The target was a peptidase inhibitor I78 family protein, with this sequence: MAPTQGSQDTPDRYVGLDAESAERQAHDRGWSTVRQLPPGAIITMEYRAGRLNFEVRDGTVTRAWKG

The starting antibody Fv, numbered sequentially along each chain, was: VH: QVQLPESGPRLVKPSETLSLTCSVSGESVSSRNYIWTWIRQHPGKGLEWIGNIFYTGETQYSPSLKTRLTISIDTSKNQFYLRLNSATAADTAVYYCARISVNRDGEFDVVDGMDVWGQGTTVTVSS VL: DIVMTQSPLSLPVTPGEPASISCRSSQSLLLEGSYNLLDWYLQKPGQSPQLLIYLASNRASGVPDRFSGSGSGTYFTLKISRVEAEDVGVYYCMQLLPAPITFGQGTKVEIK

Predicted structure:
Amino acid sequence: MAPTQGSQDTPDRYVGLDAESAERQAHDRGWSTVRQLPPGAIITMEYRAGRLNFEVRDGTVTRAWKG
Amino acid sequence: QVQLPESGPRLVKPSETLSLTCSVSGESVSSRNYIWTWIRQHPGKGLEWIGNIFYTGETQYSPSLKTRLTISIDTSKNQFYLRLNSATAADTAVYYCARISVNRDGEFDVVDGMDVWGQGTTVTVSS
Amino acid sequence: DIVMTQSPLSLPVTPGEPASISCRSSQSLLLEGSYNLLDWYLQKPGQSPQLLIYLASNRASGVPDRFSGSGSGTYFTLKISRVEAEDVGVYYCMQLLPAPITFGQGTKVEIK
Repeated sequence: MAPTQGSQDTPDRYVGLDAESAERQAHDRGWSTVRQLPPGAIITMEYRAGRLNFEVRDGTVTRAWKG
Repeated sequence: QVQLPESGPRLVKPSETLSLTCSVSGESVSSRNYIWTWIRQHPGKGLEWIGNIFYTGETQYSPSLKTRLTISIDTSKNQFYLRLNSATAADTAVYYCARISVNRDGEFDVVDGMDVWGQGTTVTVSS
Repeated sequence: DIVMTQSPLSLPVTPGEPASISCRSSQSLLLEGSYNLLDWYLQKPGQSPQLLIYLASNRASGVPDRFSGSGSGTYFTLKISRVEAEDVGVYYCMQLLPAPITFGQGTKVEIK
């Protein structure tokens, strides 16, 4: 039985991946929303269940975290 | 209905700390819908961003001011603060507080803009 | 840092005529293919800045419909369809995609 919610996933697995590919994989693993953010993005600190955040530099995920 | 008056000393001596208060009324500084910000405007010049503080207490600072800058929040007084150490004449400006509105209606939270500003307070750094 | 460049820096106008101000960013302001994180502000003489346009094209509450914003990515335009005397002041574009938040130089609009 595959996970139905991305909160069981480990965000660090996406670091180093191509951002487009990482997003597809994240959706396949049950993440509802993926936010791709530039370095230094002015982001809200609101935690959303099912959301995965990527910091993306030159098409590559450099950081990932849930919320 | 929402107001953000700035207050603090109008004259600051060089090397001293510039300290300002933004008193928020009509809205809570702990609201998830807003980010609280300081902006300044040097005489005859344009607008310069100083820094943000989030309802969580996290901060973002202008790189040019970061080493001298502290922004803080007091939820019990519904205020947020600017402290700029080691003031120089180059810090003479009108200082504004403002709030950045956060739009949470879609799948993403996005920041819309600074929808409410204080009236501004002039701070002069001079001997 | 993202540099914001406005043109023109001075704009004398005749009431009733249209006006247009451009703003160029040194990097794209488009987030997630959908959101251009670009605002326009007006600072009337002796006043605090006020938000006119957010997300490149949305009018803030209470802003007359003679103001419109357009553009995407790195190039944005504010238009005033028929300038009124109360529209004088300095107009700023501002980006808030990454910190540091940066403003254009300002465009001073005045009656000629």

All the structures and binding outcomes here were computed, and none was measured.

Trial 1 paired heavy F54Y with heavy G106P. The phenylalanine had rested against target I43, and the glycine backbone had hydrogen-bonded to target R48. The predicted effect on affinity was about nil, so the starting design remained the current lead. The tyrosine bonded to the target's I43 backbone and met M45, but the backbone bonds from heavy 104 and 106 to target R48 disappeared. Gains and losses may have cancelled.

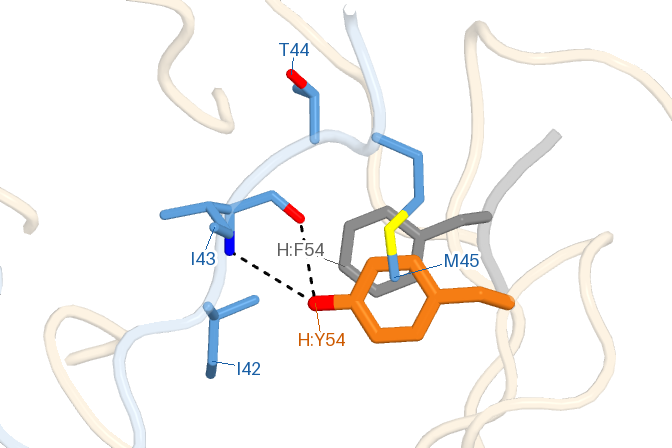
Heavy F54Y, with the old side chain gray, the new one orange, and target I42, I43, T44 and M45 blue. Only one of the repeated predictions is pictured each time, with dashes for its possible hydrogen bonds; the text counts only contacts that most of the models share.

Trial 2 combined heavy G106P and E107G, at two positions whose backbones had bonded to target R48. Against the current lead, the variant was computed to be roughly equivalent, and it was set aside. The proline had no stable contact, while the new glycine bonded through its backbone to target R48 and R51. That suggested the glutamate side chain was dispensable.

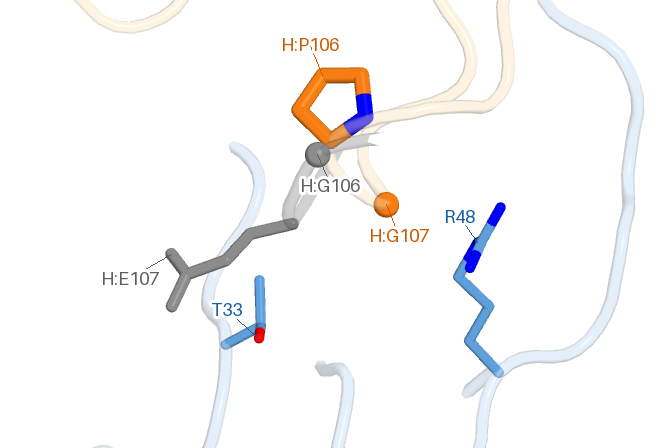
Heavy E107G and G106P beside target T33 and R48.

Trial 3 made heavy G106Q and D109Y. The glycine had bonded to target R48, and the aspartate had formed a hydrogen bond to target T44 and salt bridges to R48 and R51. The substitutions were predicted to reduce affinity sharply. No reliable bound structure emerged, but removing a negative charge from beside two arginines was a plausible cause.

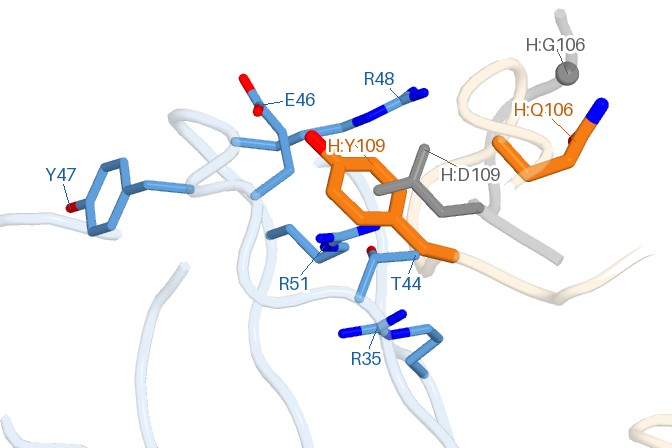
Heavy D109Y and G106Q, laid onto the earlier design's pose, near target T44, R48 and R51.

Trial 4 brought in heavy F54G and Q60E. The phenylalanine had leaned on target I43, and the glutamine had grazed target G40, A41 and I42. When introduced into this binder, the pair severely impaired modelled binding. The antibody could not be placed with confidence, so the reason stayed open. Glycine may have left a cavity, or glutamate may have put an unpartnered charge against an uncharged loop.

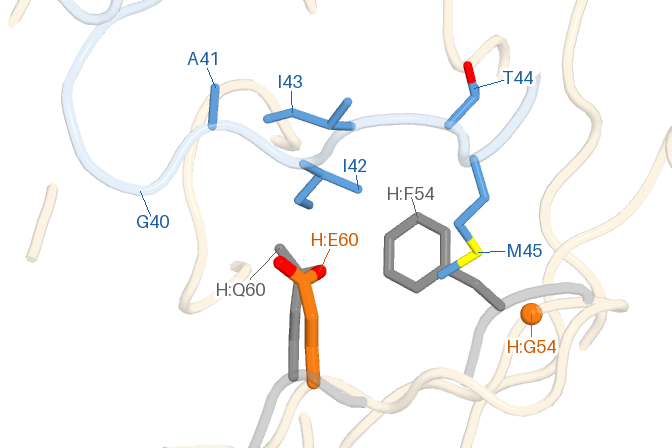
Heavy F54G and Q60E along the target loop from G40 to M45.

Trial 5 joined heavy R104K to light P98A. The arginine had lain against target E46, with its backbone bonded to target R48, and the proline had sat on target G40. With these mutations applied, binding was expected to go up, and the variant became the current lead. The lysine formed a salt bridge with target E46 and a hydrogen bond to T44, while the alanine only skimmed the target's P38 to I42 stretch. New hydrogen bonds also ran from heavy Q60, E107 and F108 to target A41, T33 and R35, respectively, although light L97 lost its backbone bond to target I42. Better charge pairing may have helped, as may a more flexible light-chain loop; the trial could not separate them.

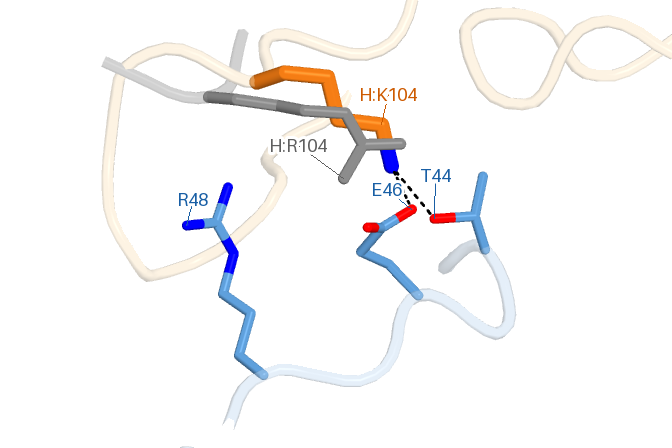
Heavy R104K with target T44, E46 and R48.

Trial 6 tested heavy Y55R and D109L. In the current lead, the tyrosine had no lasting contact, whereas the aspartate still bridged target R48 and R51. The variant's predicted grip was far looser than before, and it had no dependable pose. Leucine is close to aspartate in shape but has no charge, which pointed toward the salt bridges, though the added arginine could also have hurt.

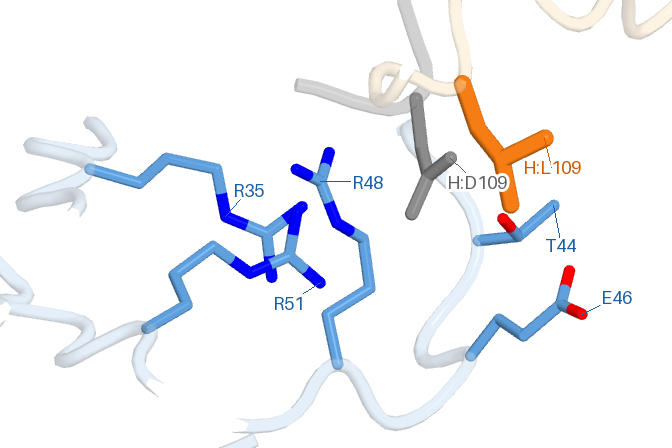
Heavy D109L among target R35, T44, E46, R48 and R51.

Trial 7 carried heavy V102D, G106W, F108Q and D109I. On the target, the valine had touched T44, the glycine R48, the phenylalanine T33 and R35, and the aspartate R48 and R51. The computed effect on affinity was detrimental. The tryptophan kept the backbone bond to target R48 and the isoleucine found target R35, but the ring's packing was gone, as were the salt bridges from heavy 104 and 109. Heavy D102 also sat near the like charge of target E46. New contacts with target M45 apparently could not compensate.

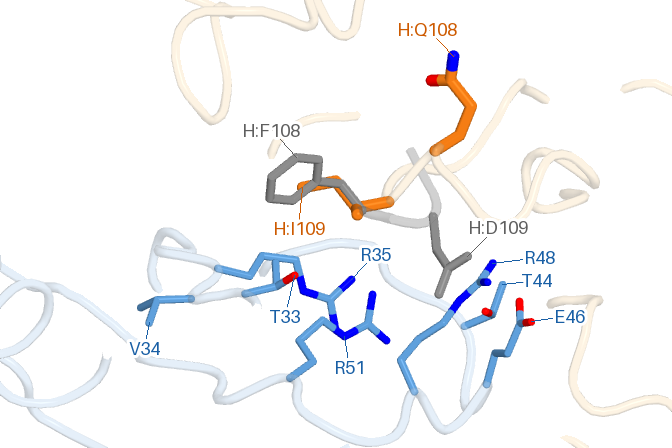
Heavy D109I and F108Q facing target T33, R35, R48 and R51.

Trial 8 made heavy R32S and F108G. The arginine had only brushed target T44 and E46, while the phenylalanine had covered target T33 and R35 and bonded to R35 through its backbone. Compared with the current lead, predicted binding was worse. Both new residues made only glancing contact, and heavy E107 stopped leaning on target T33. Losing the ring seemed the likelier cause, since it had been much more engaged.

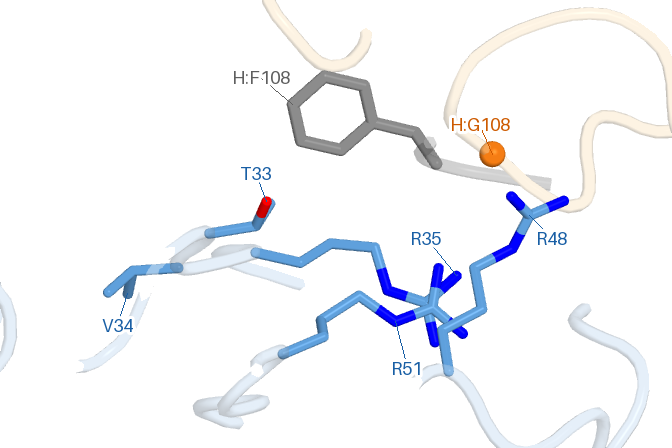
Heavy F108G near target T33, V34, R35, R48 and R51.

Trial 9 combined heavy D109Q with light I101V. The aspartate had paired with target R48 and R51, and the isoleucine had nestled against target I42. These substitutions were predicted to reduce affinity greatly. Glutamine bonded to target T44 and touched E46 but made no salt bridges, and the shorter valine scarcely reached target I42. A neutral polar group seemed a poor replacement for the charge, and thinner hydrophobic packing may have added to the cost.

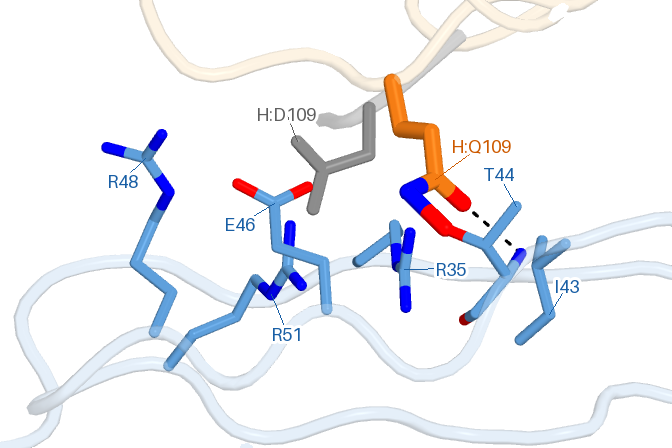
Heavy D109Q with target T44, E46, R48 and R51.

Trial 10 introduced heavy Y55F, F108L and D109S, plus light L97V. The tyrosine had lacked a regular partner, the phenylalanine had lain on target T33 and R35, the aspartate had held target R48 and R51, and the leucine had met target P38. In this binder, the set badly impaired predicted binding. Without a trustworthy pose, contacts could not explain the drop, though it fitted the earlier losses of the aspartate.

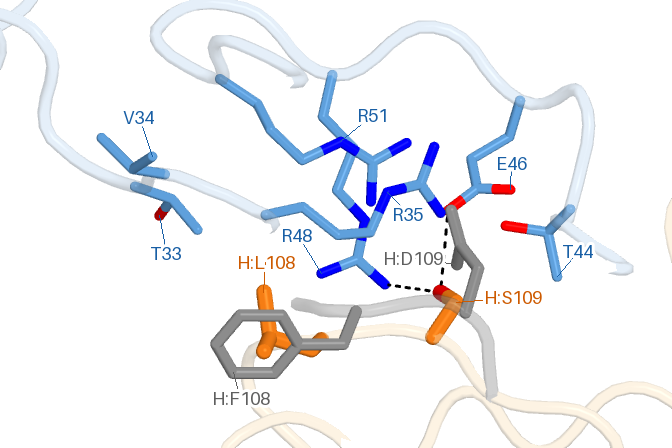
Heavy D109S and F108L beside target T33, R35, R48 and R51.

Trial 11 paired heavy D109S with light A99S. The aspartate had bridged the same target arginines, and the alanine had shared a backbone hydrogen bond with target G40. With both applied, binding was expected to fall steeply, and no convincing complex was found. Serine can in principle make the same backbone bond as alanine, so suspicion fell mainly on the missing charge.

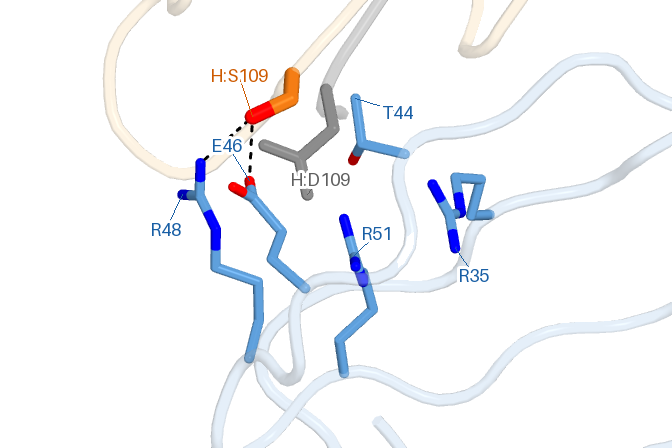
Heavy D109S amid target R35, T44, E46, R48 and R51.

Trial 12 made heavy F54L and D109N with light E32G and L97Q. In that order, the old residues had contacted target I43 and T44, R48 and R51, R35 and Q36, and P38; the glutamate had also sat near target E23. The variant's modelled grip was much looser, and its placement was uncertain. Even asparagine, the amide counterpart of aspartate, may have been inadequate, but four simultaneous mutations left the blame unresolved.

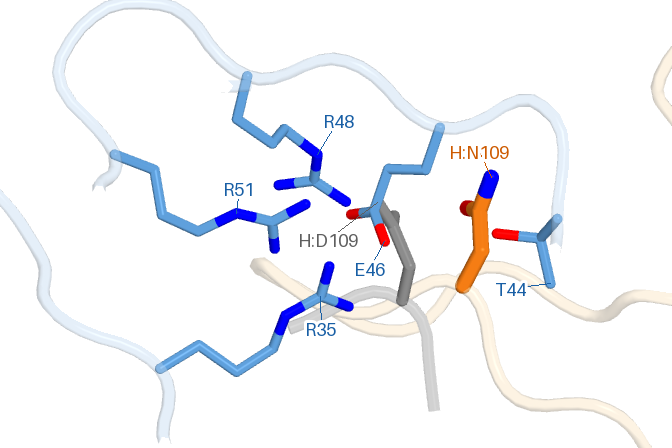
Heavy D109N with target R35, T44, E46, R48 and R51.

Trial 13 tried heavy K104R and F108P. The lysine had bonded to target T44 and E46, and the phenylalanine had engaged target T33 and R35. The expected effect on affinity was unfavorable. Arginine kept a salt bridge to target E46, but proline made no sustained contact, and neighboring heavy E107 let go of target T33 and R51. Proline has neither an aromatic ring nor a backbone NH, and it probably disturbed this part of the loop.

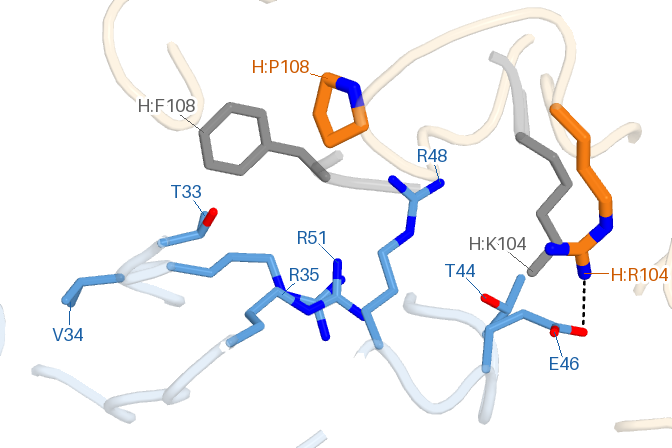
Heavy K104R and F108P opposite target T33, R35, T44 and E46.

Trial 14 combined heavy R32T and E107P. The arginine had been just within reach of target T44 and E46. The glutamate had touched and hydrogen-bonded to target T33, with a backbone bond to target R51. Set against the current lead, this variant was computed to bind better, and it took over. Threonine settled against target E46 and bonded to it. Proline kept the T33 packing and R51 bond on the target, although the hydrogen bond to T33 went, as did that from heavy K104 to target T44. The gain may have come from the threonine's contact, a stiffer loop, or both.

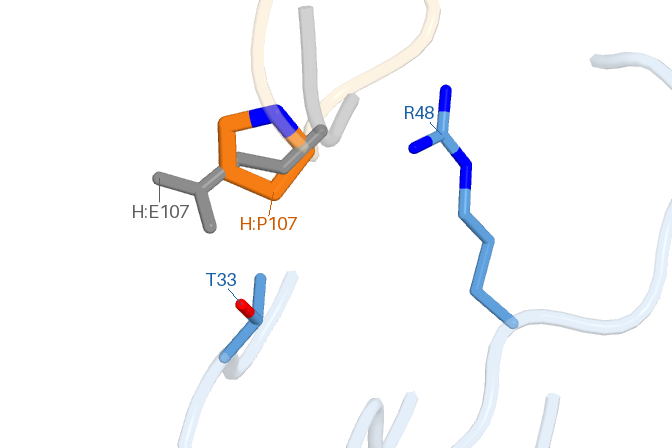
Heavy E107P next to target T33 and R48.

Trial 15 brought heavy T32H, F54T and V110Y together with light S34D. The threonine had bonded to target E46, the phenylalanine had rested on target I43 and T44, and neither the valine nor the serine had a stable contact. Once introduced, the mutations improved predicted binding, and all four passed into the current lead. The tyrosine reached target R35 and L37, the histidine lay against target E46, and the new threonine kept target T44. Heavy I35 now met target I42 and I43, and heavy Q60 bonded to the target's G40 backbone. Plausibly the tyrosine covered unused surface while the smaller heavy 54 let the target loop settle closer. Light D34 had no contact to explain any contribution.

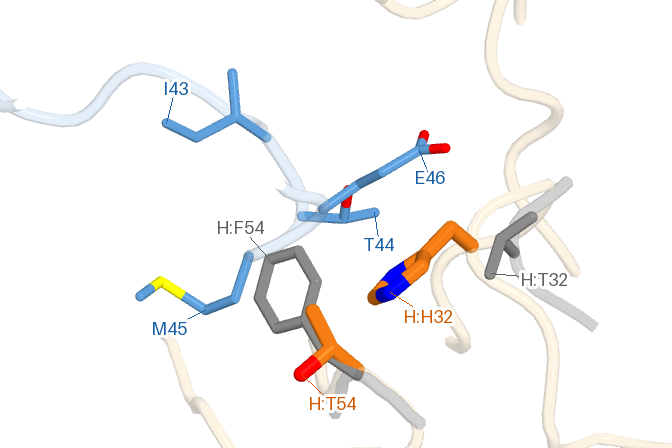
Heavy T32H and F54T alongside target I43, T44, M45 and E46.

Trial 16 made heavy F108Y, Y110T and V111I, plus light A98I. On the target, the phenylalanine had covered T33 and R35, the tyrosine R35 and L37, and the valine I42, while the alanine had skirted P38 to I42. With these applied, binding was predicted to go far down. Heavy Y108 kept the packing but lost its backbone bond, heavy T110 lost touch, and heavy I111 hardly reached target I42. Heavy I35 also left target I42 and I43. These losses apparently outweighed light I98's packing on target P38 and G40 and a new salt bridge from heavy D109 to target R35.

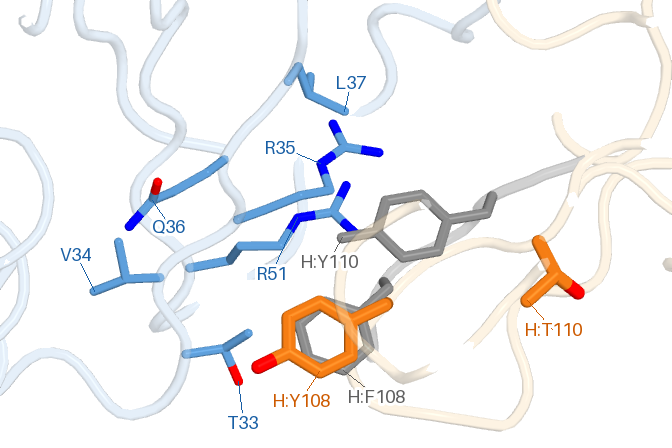
Heavy F108Y and Y110T by the target strand from T33 to L37.

Trial 17 paired heavy K104R with light L31A. The lysine had formed a salt bridge with target E46, close to the like charge of target R48, and the leucine had lightly touched target Q36 and P38. The variant's computed grip was far looser. Arginine bonded to target T44 and lay against E46 without the salt bridge, and alanine made no lasting contact. Heavy I35 lost target I43, and heavy Y110 lost target L37. Either mutation may have shifted the fit, though these changes only partly explained so large a drop.

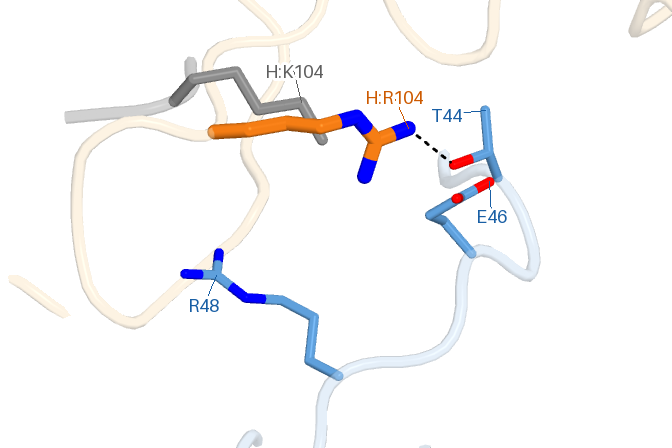
Heavy K104R beside target T44, E46 and R48.

Trial 18 tested heavy T56L and D109W. The threonine had grazed target M45, and the aspartate had bridged target R48 and R51 while sitting near target E46. The predicted effect on affinity was strongly detrimental, and no credible pose was obtained. A bulky, uncharged ring probably suited this charged site poorly.

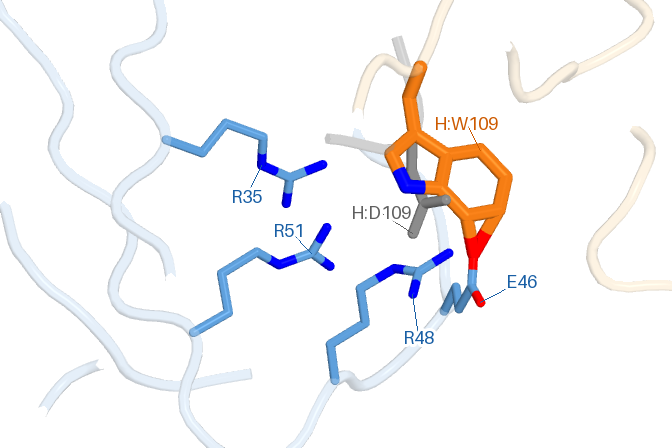
Heavy D109W among target R35, E46, R48 and R51.

The best design overall was therefore the one from trial 15, predicted to bind far better than the start and modelled with a confident interface. It carried heavy R32H, F54T, R104K, E107P and V110Y, with light S34D and P98A.

Its sequence was: VH: QVQLPESGPRLVKPSETLSLTCSVSGESVSSHNYIWTWIRQHPGKGLEWIGNITYTGETQYSPSLKTRLTISIDTSKNQFYLRLNSATAADTAVYYCARISVNKDGPFDYVDGMDVWGQGTTVTVSS VL: DIVMTQSPLSLPVTPGEPASISCRSSQSLLLEGDYNLLDWYLQKPGQSPQLLIYLASNRASGVPDRFSGSGSGTYFTLKISRVEAEDVGVYYCMQLLAAPITFGQGTKVEIK

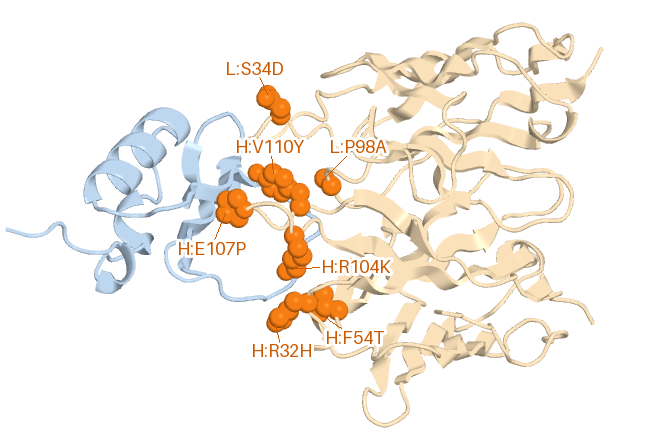
The whole final complex, with the target pale blue, the binder pale orange, and side chains that differ from the start as orange spheres.

So what did this target want from a binder? The predictions most consistently favored aspartate at heavy 109, facing target R48 and R51. Every variant that replaced it fared worse, although none changed it alone. They also favored lysine at heavy 104, paired with target E46, and aromatic rings over the target's T33, R35 and L37, supplied by phenylalanine at heavy 108 and tyrosine at heavy 110. Proline fitted at heavy 107, where the backbone did the hydrogen bonding.

Along the target's P38 to E46 loop, the favored design used aliphatic side chains: light L97 against target P38, and heavy I35, heavy V111 and light I101 around target I42. Heavy Q60 and light A99 held that loop's backbone, while heavy T54, E58 and H32 met target T44, M45 and E46, respectively. With the caution that mutations always came in groups, the predictions argued against neutralizing heavy 109, stripping the rings from heavy 108 or 110, restoring arginine at heavy 104, or loosening the packing around target I42.